# Editing a minibinder against an ArsR family regulator

The target is an ArsR family transcriptional regulator from Thermoprotei, or possibly one domain of it. Its site centres on a largely hydrophobic strand with an acidic loop at one end.

Target sequence: MLYEDNDIVVMLAPHENELEKIITEILKREKKPLTVKEIHRYLEAIASEEKIRRTLYRLSSKNVVKHHKDGRYEFVGFNGEKK

Starting binder, 74 residues: NLSDRDTLIIVIDPEPGGYEIRVRPANKKVLRRLKNDKAFAEDILRRIREIFESLGLEFIMDLAVRRYKEMLAQ

The binder's first strand pairs with the target backbone from Asp7 to Ala13, while its second helix covers target Leu2, Tyr3, Ile8 and Val10. All structures and binding changes here are computed predictions, not observations. Each variant is made from and compared with the baseline, the best design so far.

## 1. Asp6 to Tyr

Binder Asp6, in a loop, only grazes target Asn6 and Asp7. Tyrosine leaves predicted binding about the same. It lies along target Glu4 to Asp7 and Val9 and hydrogen-bonds to Glu4, but binder Arg5 loses its salt bridge to Glu4, perhaps cancelling the gain.

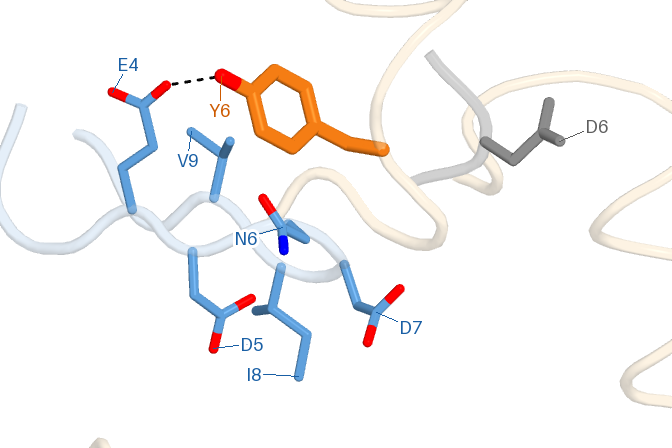
Asp6 (gray) to Tyr (orange) beside target Glu4 to Val9 (blue), with the old binder laid onto the new pose. Each close-up shows one of several predicted models, with close polar atoms joined by dashes; the discussion ignores those that don't recur across predictions.

## 2. Thr7 to Val

The binder's loop residue Thr7 rests against target Asp7 and Val9. Valine comes out level in the prediction. It keeps those contacts, suggesting that the hydroxyl is dispensable.

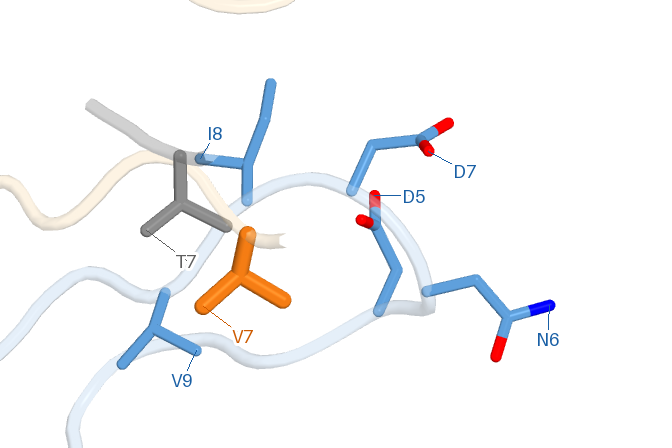
Thr7 to Val, with target Asp7 and Val9.

## 3. Leu2 to Pro and Thr7 to Arg

Both are binder loop positions: Leu2 brushes target Met11, and Thr7 meets Asp7 and Val9. Together the edits are expected to make little difference. Proline settles against Met11, and arginine adds a salt bridge to target Glu4 and a hydrogen bond to the Asp5 backbone. Ordering a flexible side chain may offset these gains.

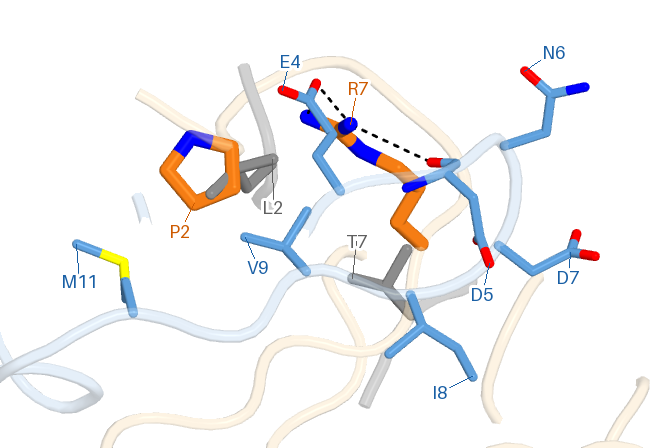
Leu2 to Pro and Thr7 to Arg, with target Glu4, Asp5 and Met11.

## 4. Arg24 to His

On the binder's second strand, Arg24 touches target Ala45. Histidine is neutral in the prediction. Its ring meets both Glu44 and Ala45 of the target, apparently too small a change to matter on this baseline.

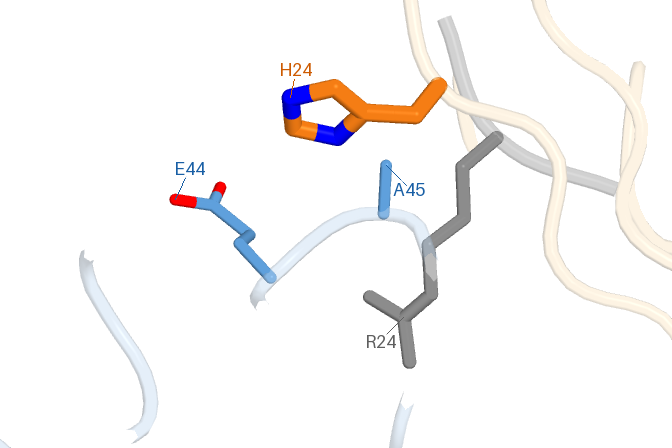
Arg24 to His, with target Glu44 and Ala45.

## 5. Asp6 to Arg and Lys29 to Arg

Binder Asp6 skims the acidic loop, while Lys29, in the first helix, has no lasting target contact. Predicted binding holds steady. Arg29 also stays clear, while Arg6 hydrogen-bonds to the target's Asp5 backbone and takes over the Glu4 salt bridge from binder Arg5, probably an even exchange.

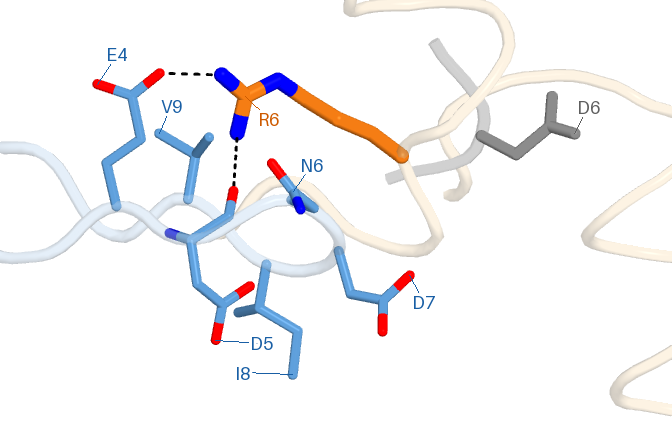
Asp6 to Arg, with target Glu4, Asp5 and Val9.

## 6. Leu8 to Phe and Ile10 to Leu

In the binder's first strand, Leu8 pairs with the backbone of target Asp7 and Val9. Binder Ile10 pairs with Val9 and Met11 and touches Val10. The variant ties with the baseline in the prediction. The new residues retain these contacts, so preserved strand pairing may explain the tie.

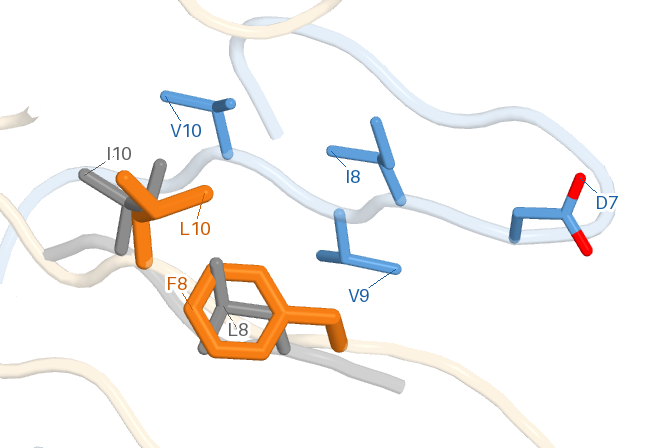
Leu8 to Phe and Ile10 to Leu, with target Asp7 to Val10.

## 7. Leu8 to Phe and Phe40 to Gln

Binder Leu8 contributes backbone hydrogen bonds, and Phe40, in the second helix, leans on target Asp7. The pair of edits is expected neither to help nor to hurt. The backbone bonds persist while Gln40 loses touch with the target, suggesting that the Phe40 contact matters little.

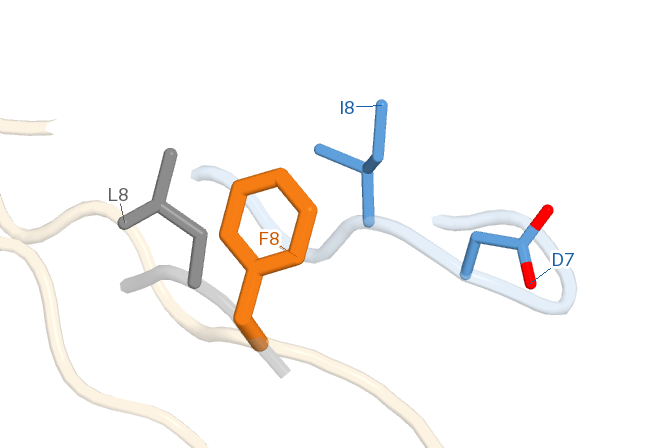
Leu8 to Phe, with target Asp7 and Ile8.

## 8. Arg22 to Ile

Arg22, on the binder's second strand, makes only glancing contact with target Ala13 and the loop from Ala45 to Ala47. Isoleucine comes out ahead in the prediction and enters the baseline. It rests against target Ser48, and binder Arg24 gains a hydrogen bond to the target's Glu44 backbone. A compact hydrophobic residue plausibly suits this mostly nonpolar patch better than a long, charged one.

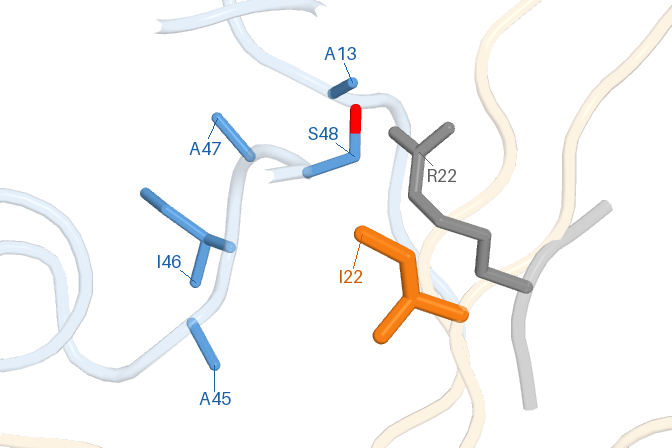
Arg22 to Ile, with target Ala13 and Ala45 to Ser48.

## 9. Val11 to Thr and Ile48 to Thr

Binder Val11, in the first strand, contacts target Met11, Ala13 and Ile46. Binder Ile48, in the second helix, hardly reaches target Ile8. These edits are expected to help, and both are carried forward.

Thr11 keeps valine's contacts and adds a hydrogen bond to the target's Ala45 backbone, while Thr48 remains peripheral. Binder Ile9 now meets Ala45, Ile22 shifts from target Ser48 to Ala45 and Ile46, and Arg24 loses its bond to the Glu44 backbone. The Thr11 hydroxyl may anchor the target loop, although neither edit is tested alone.

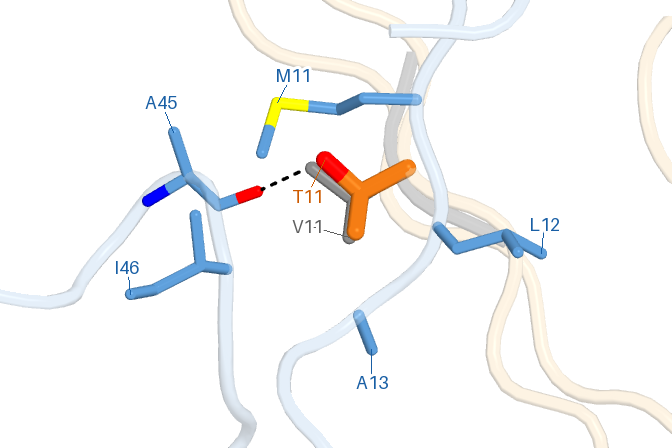
Val11 to Thr, with target Met11, Ala13, Ala45 and Ile46.

## 10. Ile22 to Phe

Binder Ile22 now lies against target Ala45, Ile46 and Ala47. Phenylalanine comes out behind in the prediction, so isoleucine stays. The ring also reaches target Ser48, and binder Glu15 forms a salt bridge with target Lys51. However, binder Ile9 and Arg24 lose packing against target Ala45 and Glu44, respectively, so the bulk may disturb the loop's fit.

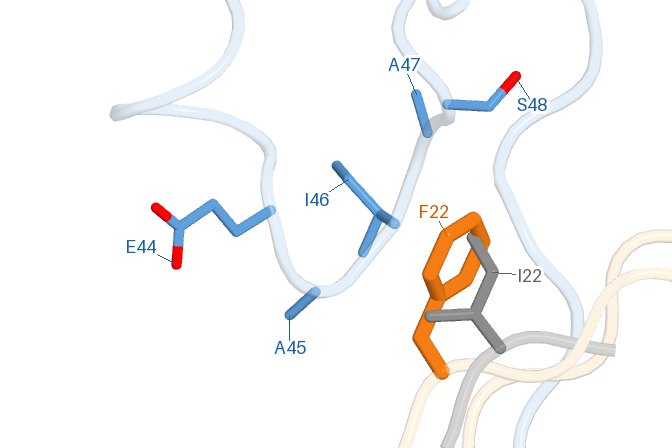
Ile22 to Phe, with target Glu44 to Ser48.

## 11. Thr7 to Ile and Leu8 to Phe

Both binder residues meet target Asp7 and Val9, Thr7 through packing and Leu8 through its backbone. The combination is expected to hurt and is dropped. Those contacts survive, but binder Arg5, Ile22 and Phe40 lose packing against target Glu4, Ala45 and Asp7, respectively. Adjacent larger residues may shift the binder, though neither can be blamed individually.

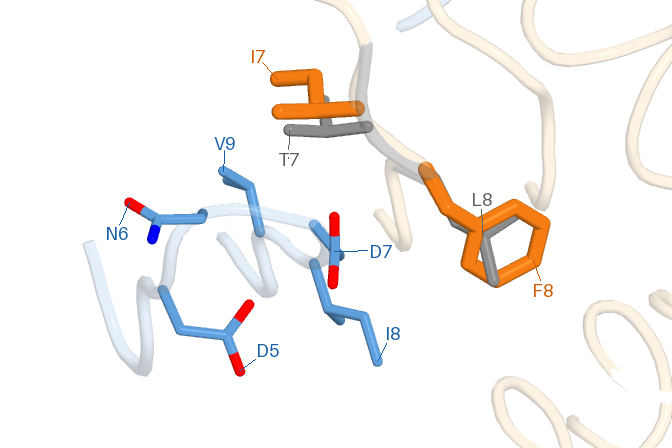
Thr7 to Ile and Leu8 to Phe, with target Asp5 to Val9.

## 12. Ile51 to Val

From the binder's second helix, Ile51 covers target Tyr3 and Ile8. Valine leaves the prediction essentially unchanged, and the baseline stands. The shorter side chain reaches only Tyr3, perhaps tolerably because binder Ile44 and Arg47 also cover Ile8.

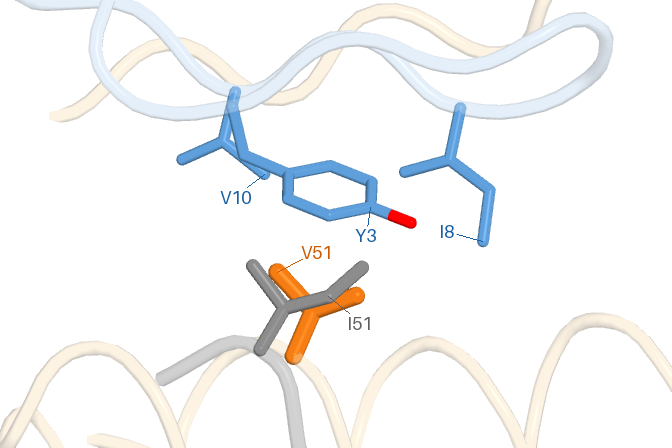
Ile51 to Val, with target Tyr3, Ile8 and Val10.

## 13. Arg5 to Asn and Ile22 to Phe

The binder's loop residue Arg5 forms a salt bridge with target Glu4 and a hydrogen bond to the Asp5 backbone. Binder Ile22 covers target Ala45 to Ala47. This variant comes out far behind in the prediction and is discarded. Asn5 makes no lasting contact. Phe22 keeps the loop contacts, but binder Ile9 leaves target Ala45, and Arg24 loses its packing and salt bridge with target Glu44. Since Phe22 alone costs less, removing the positive charge at position 5 probably adds to the damage.

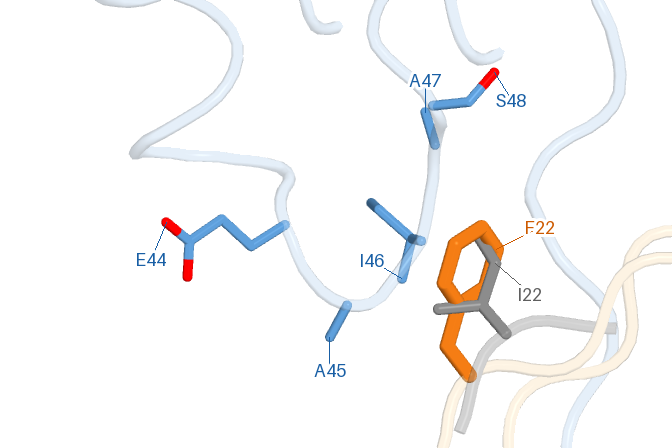
Ile22 to Phe, with target Ala45, Ile46 and Ala47.

## 14. Leu8 to Tyr

Binder Leu8 engages target Asp7 and Val9 through backbone alone. Tyrosine is expected to hurt greatly and is not kept. It preserves the pairing and touches target Ile8, but binder Phe40 and Ile44 lose contact with Asp7. The ring may crowd the second helix.

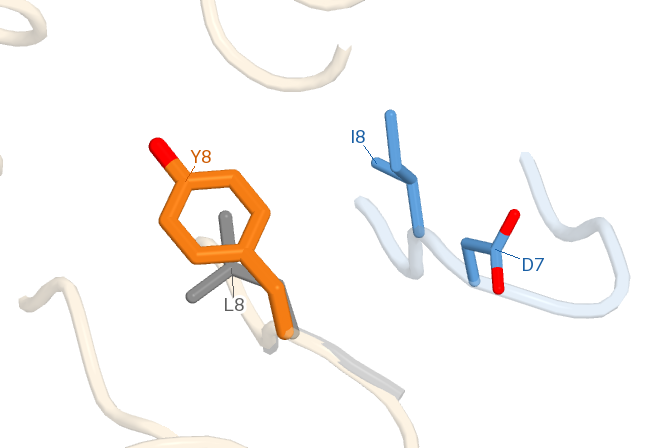
Leu8 to Tyr, with target Asp7 and Ile8.

## 15. Leu8 to Trp

Tryptophan replaces the same backbone-paired binder leucine. In the prediction it falls far behind, so leucine remains. It too reaches target Ile8, and binder Ile9 gains target Val9. However, binder Ile9 and Ile22 lose target Ala45, and Phe40 loses Asp7, suggesting that the large ring unsettles the wider interface.

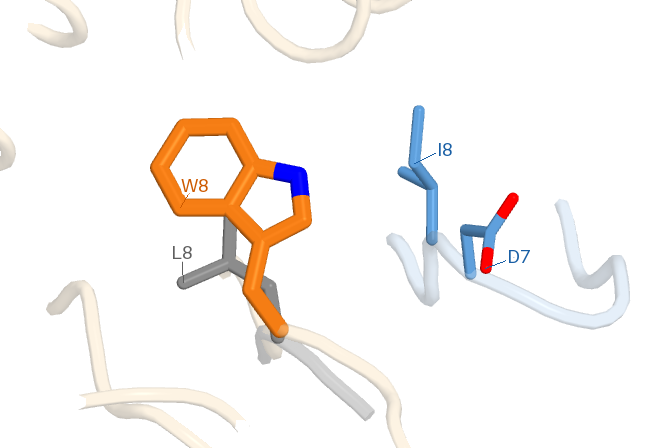
Leu8 to Trp, with target Asp7 and Ile8.

## 16. Arg24 to His

In the current baseline, binder Arg24 touches target Glu44 and Ala45 and forms a salt bridge with Glu44. Histidine is expected to help and is kept. It retains the packing and replaces the salt bridge with a hydrogen bond. The same edit is neutral in variant 4, where that bond is absent, so the intervening edits may position the loop for a shorter partner.

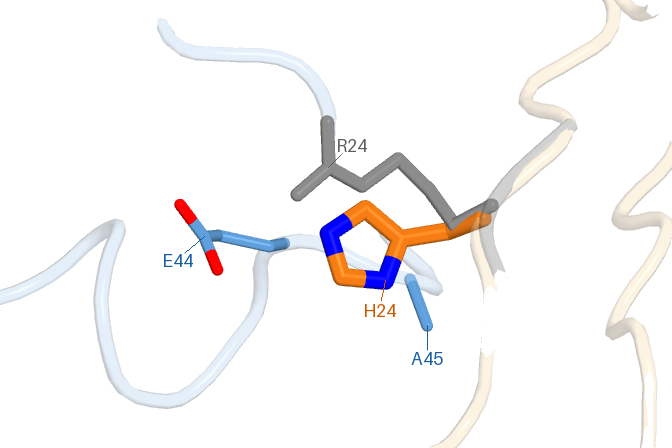
Arg24 to His, with target Glu44 and Ala45.

## What this target wants from a binder

Variant 16 is the best design, far ahead of the start in the prediction. It carries Val11 to Thr, Arg22 to Ile, Arg24 to His and Ile48 to Thr.

Final sequence: NLSDRDTLIITIDPEPGGYEIIVHPANKKVLRRLKNDKAFAEDILRRTREIFESLGLEFIMDLAVRRYKEMLAQ

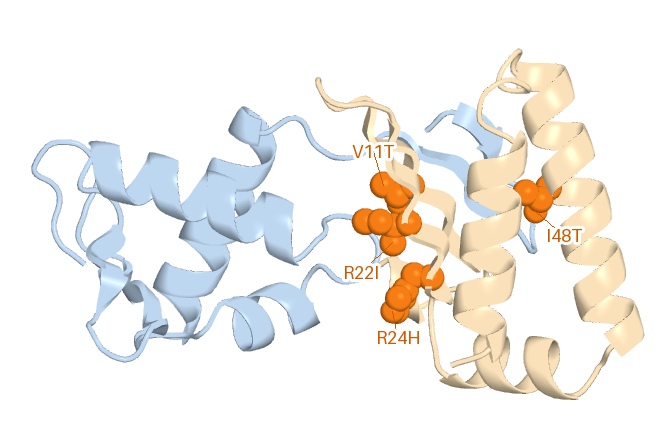
The final complex, with the target pale blue, the binder pale orange and side chains that differ from the start as orange spheres.

The predictions favor a binder that pairs with the target strand through positions 8, 10 and 12 and covers its nonpolar face with Ile10, Ile12, Ile44, Ile51, Phe52 and Leu55. Complementary charges border this core: binder Arg5 and Arg47 face target Glu4, Asp5 and Asp7, while binder Asp13 and Glu15 face target Lys51 and Arg54. Most of these roles rest on modelled contacts alone.

The predicted gains gather around the target loop from Glu44 to Ser48. It favors a compact hydrophobic residue at binder position 22, probably a small hydrogen-bond donor at 11 and, with the other retained edits present, histidine at 24. The predictions argue against tyrosine or tryptophan at 8, Ile7 combined with Phe8, phenylalanine at 22 and, probably, leaving target Glu4 without a partner. Extra contacts from binder positions 6 and 7 bring no predicted benefit.